The starting design was an antibody Fv modelled against a RelE/StbE family addiction module toxin from Dethiosulfovibrionaceae.

Target: MDWTIEWSERSLKDLQSLEKQVRNRVYSYLDVISKLPNPRLRGRSLTGNLDEYWRYRIGDYRVICDIQDNRLIVLILQVGHRRDIYKRRSLMR

Starting design: VH: QVQLKESGPGLVAPSQSLSITCTVSGFSLTDYSINWVRQPPEKGLEWLGMILMFGKTKYNSALKSRLSITKDNSKSQVFLKMNSLQTDDTARYYCAMSDDDTSAAYWGQGTLVTVSA VL: NIMMTQSPSSLAVSAGEKVTMSCKSSQSLLSPNSGKNALAWYQQKPGQSPKLLIYWVSTRASGVPDRFTGSGSGTDFTLTINSVQTEDLAVYYCHQTYKGSTFGGGTKLEIK

Structure prediction before any mutation:
């Protein structure tokens, strides 16, 4: 059963801000994900209170999503460079 | 510079609803979660709930039926609504910034809400 | 819900003494994905907002003196103040963020 990739408003803006080659890598990766019997065969969950969310790593970029099993949807919530994650952690440190 | 500031009504009559706004600066609400915590006078901290950076909410199960947390990312505002207030809801109400596996590093100063006839 | 139990509820010590306080959770706070326990300690001085002291059991927050140390794992955690100062008068709360969020009841520290 194929999964449908959907995009939030935020993630669509993220996608448009990427260089074309990076954007194409993200599309290609998610196309593979959409054809897996289980989109969780790649990536890993976030931790703590965010553990209902999933992430994929694509080179130096991360894709965060909400996998909705009852709808067969992978809703993309955020796409960003790994350095953005490190910068966010620095506010806590 | 990370800042959080709560703005609430001060005095509320019993059975009325409470609305408090947390205004944040120095970070994006799409990158961090916001917690609501209250503290009655001379008592301990009670977690009320949170809105996650991606929009889902979690609530203290004992209070869930009376609580609603929402946000407006573009305005950097988080909203707490609490229904059916009673005098034991008198407390200082805080908002605090956290991520998924660390505790809240930045807190507002809190706003006192007194529930009295 | 994860319950958090702190002990003792209060204690008094002289400046310079070592203080140890306990926090116990009703279930493990260990995240299998991160390998970290989602346990933090807060200090709340009279009239102030809570201040984060320690997160992930033992990591001190920015600006926190090294006399504050945290330890423990799973369900049993300890905050230690190695040489208490007069400004350490506060209530100390443990806090879990593994599932939702829960504060302990607090330990009040008084300085004689």
């Amino acid at each position: 059963m194929d999964w449908t990739i959907e995009w939030s408003e935020r993630s669509l803006k993220d996608l448009q801000s990427l260089e074309k080659q990076v954007r194409n890598r993200v599309y290609s990766y998610l196309d593979v994900i959409s054809k897996l019997p289980n989109p969780r065969l790649r990536g890993r969950s976030l931790t703590g209170n965010l553990d209902e969310y999933w992430r994929y790593r694509i080179g130096d970029y991360r894709v965060i999503c909400d996998i909705q099993d009852n709808r067969l949807i992978v809703l993309i919530l955020q796409v960003g460079h790994r350095r953005d994650i490190y910068k966010r952690r620095s506010l806590m440190r | 510079q990370v800042q959080l500031k709560e703005s609430g009504p001060g005095l509320v009559a019993p059975s009325q609803s409470l609305s408090i706004t947390c205004t944040v600066s120095g970070f994006s609400l799409t990158d961090y979660s916001i917690n609501w915590v209250r503290q009655p006078p001379e008592k301990g901290l009670e977690w009320l709930g949170m809105i996650l950076m991606f929009g889902k909410t979690k609530y203290n199960s004992a209070l869930k039926s009376r609580l609603s947390i929402t946000k407006d990312n573009s305005k950097s505002q988080v909203f707490l609504k609490m229904n059916s207030l009673q005098t034991d809801d008198t407390a200082r109400y805080y908002c605090a910034m956290s991520d998924d596996d660390t505790s809240a590093a930045y807190w507002g100063q809190g706003t006192l809400v007194t529930v009295s006839a | 819900n994860i319950m958090m139990t702190q002990s003792p509820s209060s204690l008094a010590v002289s400046a310079g003494e070592k203080v140890t306080m306990s926090c116990k959770s009703s279930q493990s706070l260990l995240s299998p994905n991160s390998g970290k326990n989602a346990l933090a300690w807060y200090q709340q001085k009279p009239g102030q907002s809570p201040k984060l002291l320690i997160y992930w059991v033992s990591t001190r927050a920015s600006g926190v003196p090294d006399r504050f140390t945290g330890s423990g794992s799973g369900t049993d955690f300890t905050l230690t103040i190695n040489s208490v100062q007069t400004e350490d008068l506060a209530v100390y709360y443990c806090h879990q963020t593994y599932k939702g969020s829960t504060f302990g009841g607090g330990t009040k520290l008084e300085i004689k």

All structures and binding effects here were predicted, and experiments might show otherwise. Binder residues are marked VH or VL and numbered sequentially along each chain; unmarked residues are the target's.

CDR-H2 lay across a largely hydrophobic patch, with VH F54 against L50, Y53, I64, L77 and Q78, and VH K56 salt-bridged to E52 and D66. The CDR-L3 backbone hydrogen-bonded to N49 in a target loop, while CDR-H1 and CDR-H3 met the C-terminal stretch from R88 to M92.

## Trial 1

Variant VH D31→S was predicted to preserve affinity. The aspartate's salt bridges to R10 and R88 gave way to a backbone hydrogen bond to R62, and the pose shifted. New CDR-H2 contacts may have offset the loss. The starting design remained the working design.

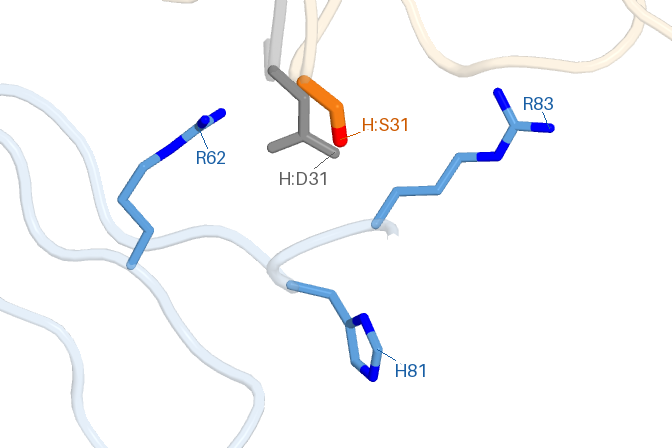
VH D31→S near R62, H81 and R83, with the old binder laid onto the new pose (old side chain gray, new orange, target blue). Only one of the repeated predictions is pictured each time, with dashes for its possible hydrogen bonds; the discussion ignores those that don't recur across predictions.

## Trial 2

VH M53→F with VH D101→N was evaluated, and the computed call was unfavorable. The methionine had rested against L50, while the aspartate only grazed T47 and R89. The variant could not be placed reliably, and neither change could be blamed alone.

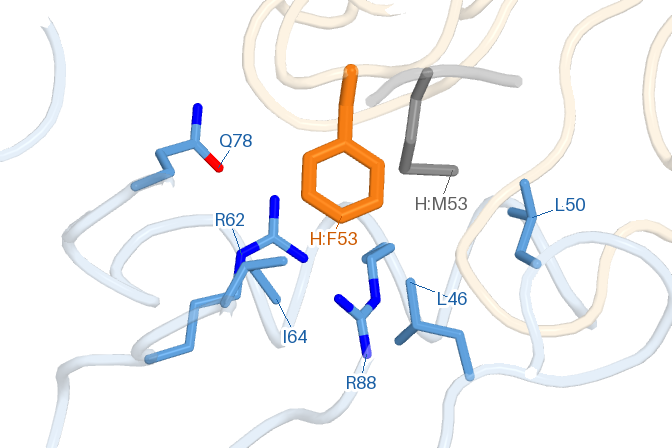
VH M53→F among L46, L50, R62, I64, Q78 and R88.

## Trial 3

Under VH M53→F, VH D101→N and VH A105→D, predicted affinity went down. The additional change put a charge where alanine had met hydrophobic M92, plausibly a poor match, though the pose was uncertain and the other two changes had already lost without it.

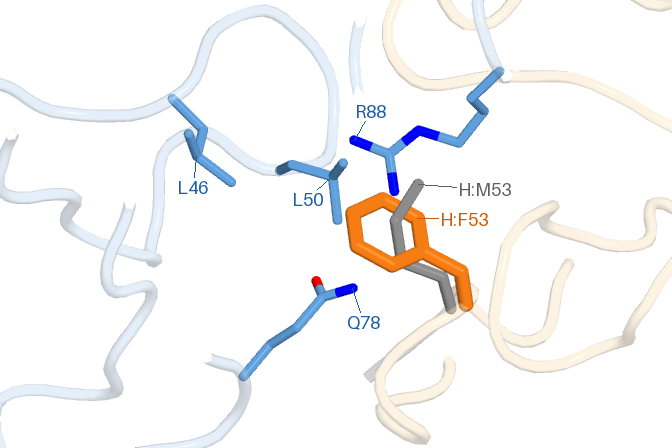
VH M53→F laid onto the earlier pose, near L46, L50, Q78 and R88.

## Trial 4

Note on VH G55→L: modelled binding went down. This CDR-H2 glycine had only brushed Y53, so contacts did not explain the loss. The loop may need glycine's backbone freedom, but no dependable pose emerged to check this.

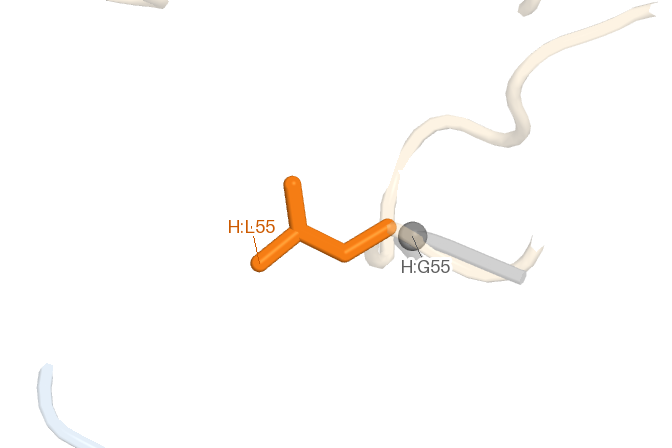
VH G55→L laid onto the earlier pose, with no target residue close enough to draw.

## Trial 5

The variant with VH L52→V, VH F54→N and VH D101→S was expected to bind less strongly, and its placement was unresolved. The leucine had contacted N49 and L50, and the phenylalanine had covered the hydrophobic patch. Trading that ring for a small amide seemed the likeliest cost, though it was not tested alone.

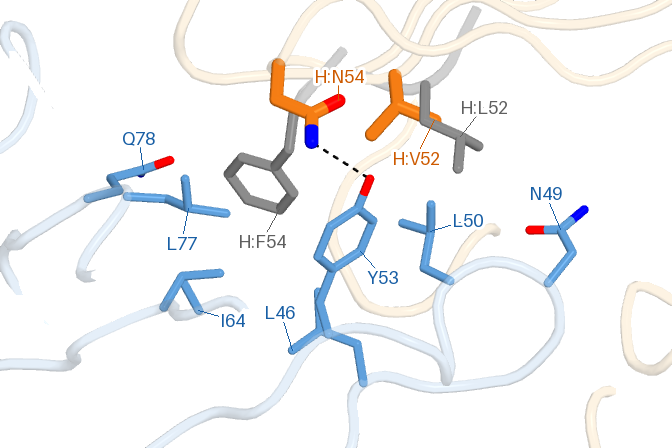
VH F54→N and VH L52→V near N49, L50, Y53, I64 and L77.

## Trial 6

Computationally, the binder carrying VH M53→L bound less well than the working design. Branched leucine may have fitted beside L50 less easily than flexible methionine, but its own contacts could not be established.

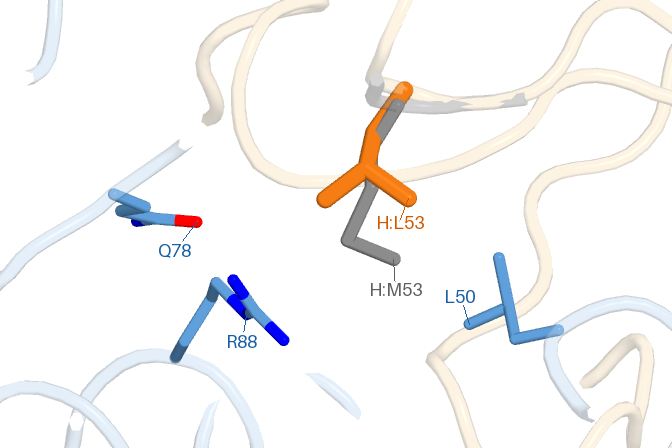
VH M53→L beside L50, Q78 and R88.

## Trial 7

The combination of VH L52→I, VH K56→R and VH D101→N was predicted to enhance affinity and became the working design. In a shifted pose, the isoleucine kept L50 but left N49, and the asparagine stayed peripheral. The arginine retained the salt bridge to D66, gave up E52, and lay against Y53 and L77, a setting suited to its broad, flat charged group.

Elsewhere, VH D100 gained a salt bridge to R55 and VH T102 reached L50, while VH D31 lost its bridge to R10 and VH F54 left L50. Credit could not be divided among the three changes.

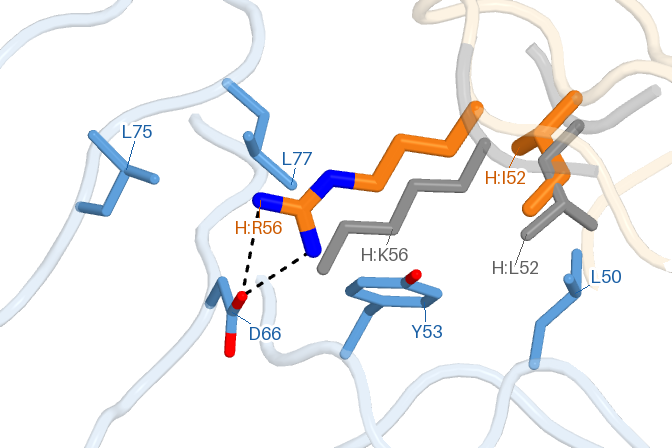
VH K56→R and VH L52→I near L50, Y53, D66 and L77, with the old binder laid onto the new pose.

## Trial 8

VH M53→W, VH R56→K and VH T102→Y were evaluated together, and the predicted effect was strongly unfavorable. They removed the arginine at D66 and introduced large rings where methionine had skirted I64 and Q78 and threonine had met L50. Without a trustworthy pose, crowding remained a guess.

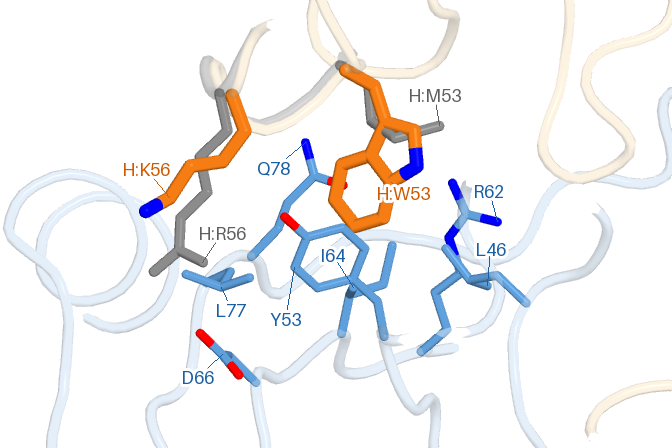
VH R56→K and VH M53→W laid onto the earlier pose, near Y53, I64, D66 and Q78.

## Trial 9

Under VH N101→E and VH T102→Y, computed affinity fell sharply. CDR-H3 gained a charge near T47 and bulk at its L50 contact. Either might have disturbed the fit against this target loop, but the new arrangement was undetermined.

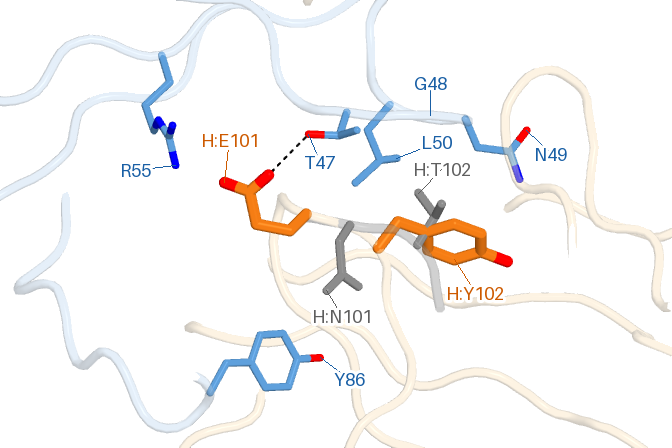
VH T102→Y and VH N101→E near T47, G48, N49, L50 and R55.

## Trial 10

Note on VH K58→S: predicted binding dropped steeply. The lysine had hydrogen-bonded to the N49 backbone and paired with E52. Short, neutral serine probably could not replace those links, although the variant's pose was unreliable.

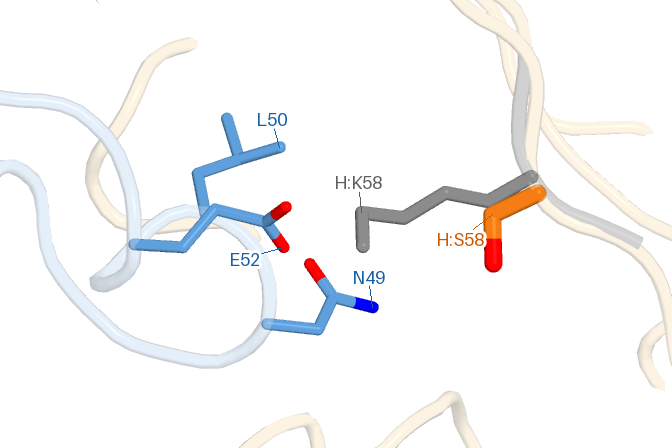
VH K58→S laid onto the earlier pose, beside N49, L50 and E52.

## Trial 11

The variant with VH D99→T and VL T97→V was expected to bind more strongly, and both changes were carried forward. The aspartate had only skimmed L50, whereas the new threonine settled against M92, whose nonpolar side chain plausibly preferred a methyl group to a carboxylate. VL V97 kept the backbone-to-backbone hydrogen bond with N49, which needs no side-chain hydroxyl. VH D100 lost its bridge to R55. Neither change was isolated.

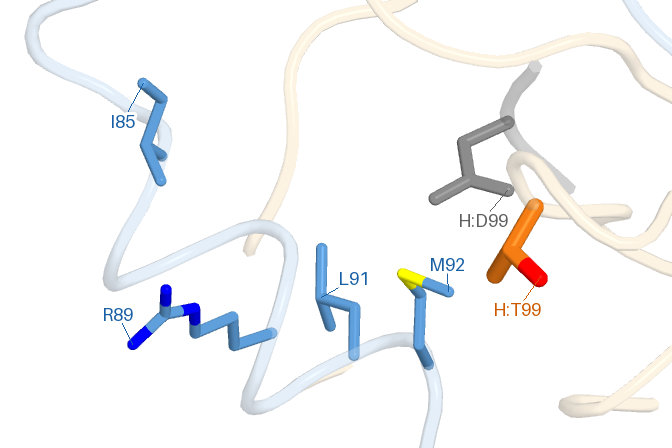
VH D99→T near I85, R89, L91 and M92.

## Trial 12

Computationally, the binder carrying VH R56→K bound far less well than the working design. A hydrogen bond to Y53 replaced arginine's D66 salt bridge and its packing against Y53 and L77. The pose shifted, shedding contacts with R88, L91 and M92. This lone reversion suggested that arginine's shape and reach mattered beyond its charge.

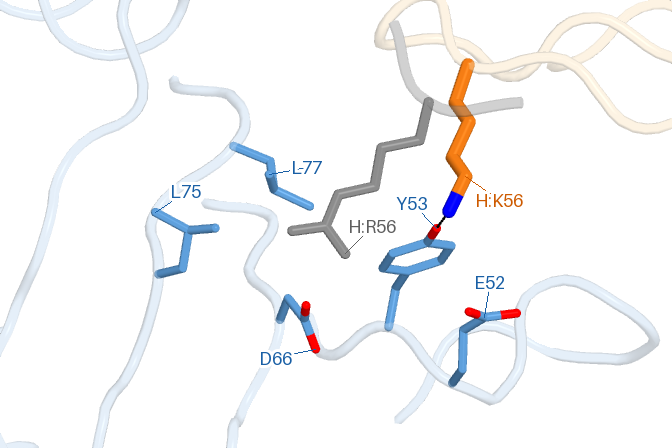
VH R56→K among E52, Y53, D66, L75 and L77.

## Trial 13

The pair VH M50→W and VH D100→N was predicted to lower affinity greatly, leaving the pose unsettled. The aspartate had made a backbone hydrogen bond to T47, contact with M92 and a salt bridge to R88. Asparagine could not form that bridge, and tryptophan may have crowded N49 and L50, which methionine had touched only lightly.

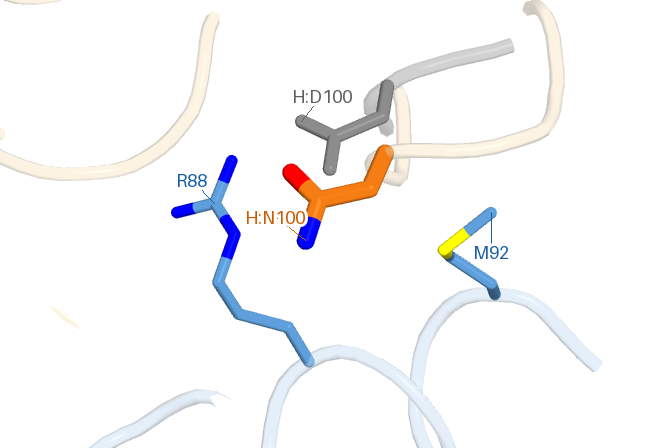
VH D100→N laid onto the earlier pose, beside R88 and M92.

## Trial 14

VH F27→L, VH K58→D and VL Y98→F were evaluated, and the computed call was strongly unfavorable. Both original aromatics had been marginal contacts. Replacing the lysine beside E52 with an acid suggested repulsion, though the grouped changes and an uncertain pose left that unproven.

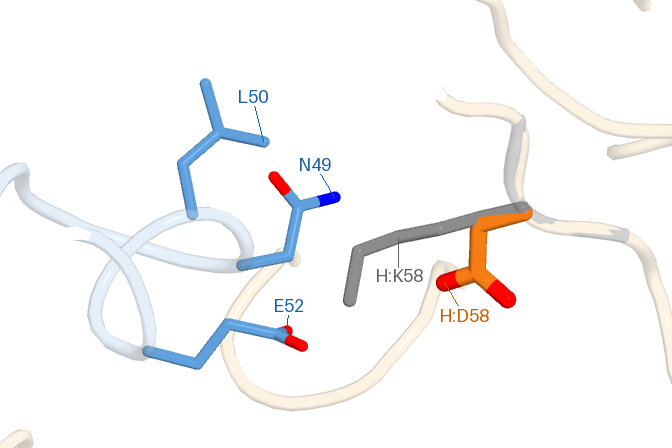
VH K58→D laid onto the earlier pose, near N49, L50 and E52.

## Trial 15

Under VH T30→L, VH T102→Y and VH Y106→I, modelled affinity went down. The three sites respectively lost a backbone hydrogen bond to Q78, packing against G48 and close contact with L91. Each replacement made only glancing contact, so the losses may have added up.

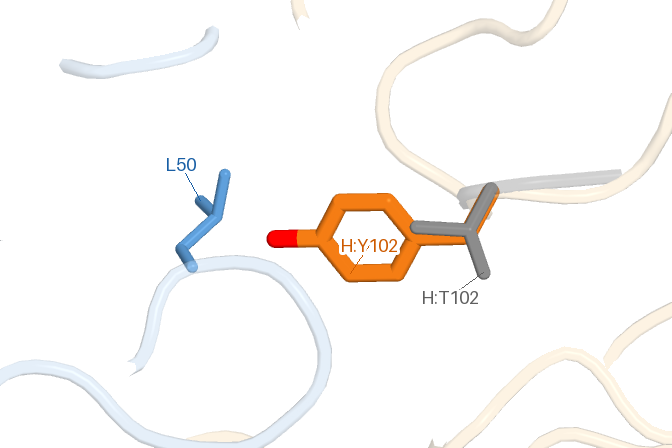
VH T102→Y beside L50, with the old binder laid onto the new pose.

## Trial 16

Note on VH M53→F: predicted binding went up, and the change was kept. Methionine had by now scarcely reached Q78, whereas the ring nestled against L46, R62, I64 and Q78, apparently outweighing loss of the bridge from VH D100 to R88. The same phenylalanine, also alongside VH N101, had lost in trial 2, so its benefit seemed to depend on the other changes adopted since.

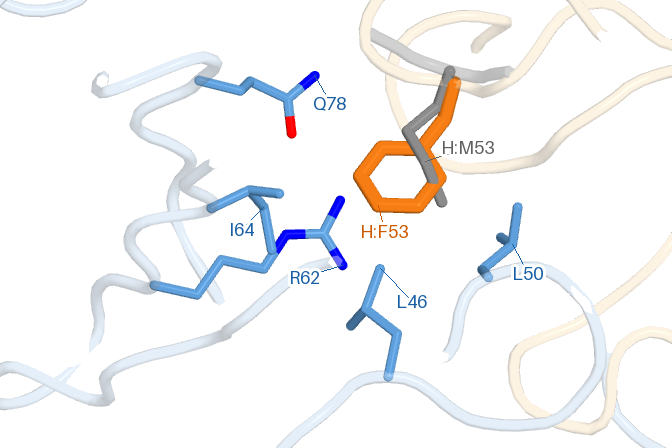
VH M53→F among L46, L50, R62, I64 and Q78.

## Trial 17

The VH Y32→K variant was expected to bind about as strongly and was not adopted. The tyrosine had only grazed R88, and lysine found no lasting partner. Contacts of VH T99 with M92 and VH Y106 with L91 also lapsed, without evident cost.

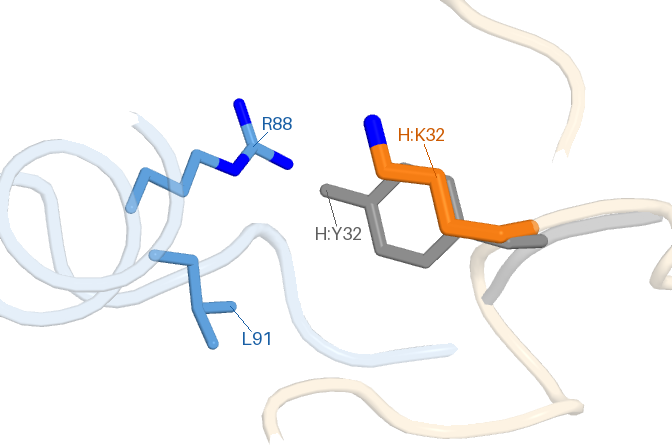
VH Y32→K near R88 and L91.

## The final design

The best design came from trial 16 and carried VH L52→I, VH M53→F, VH K56→R, VH D99→T, VH D101→N and VL T97→V. It was predicted to bind far better than the start, with a confidently modelled interface.

Final design: VH: QVQLKESGPGLVAPSQSLSITCTVSGFSLTDYSINWVRQPPEKGLEWLGMIIFFGRTKYNSALKSRLSITKDNSKSQVFLKMNSLQTDDTARYYCAMSTDNTSAAYWGQGTLVTVSA VL: NIMMTQSPSSLAVSAGEKVTMSCKSSQSLLSPNSGKNALAWYQQKPGQSPKLLIYWVSTRASGVPDRFTGSGSGTDFTLTINSVQTEDLAVYYCHQVYKGSTFGGGTKLEIK

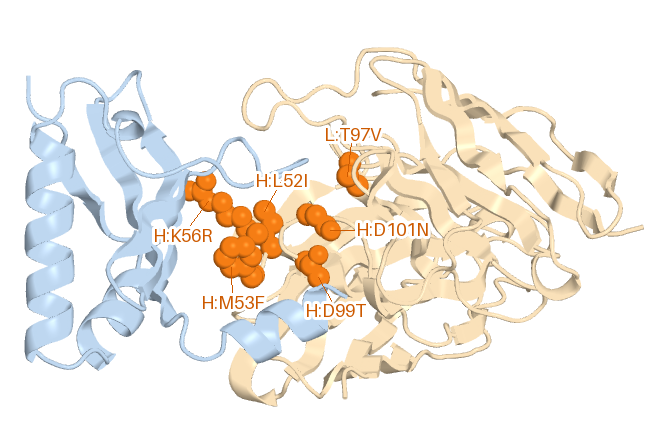
The final complex, with the target pale blue, the binder pale orange and changed side chains as orange spheres.

The predictions favored a hydrophobic CDR-H2 flanked by positive charge: VH I52 against L50, VH F53 and VH F54 around I64 and Q78, VH R56 at D66, and VH K58 at E52. Single changes supported VH R56, VH K58 and VH F53 most directly, the last only in the later background. Around this core, the favored design used small threonines at VH 99 and VH 102 against M92 and L50, VH Y106 against L91, and CDR-L3 backbone hydrogen bonds to N49.

The predictions argued against lysine at VH 56, losing the positive charge at VH 58, and leucine in place of VH G55. More tentatively, from grouped changes, they disfavored a small polar residue at VH 54, tryptophan at VH 50 or VH 53, and tyrosine at VH 102.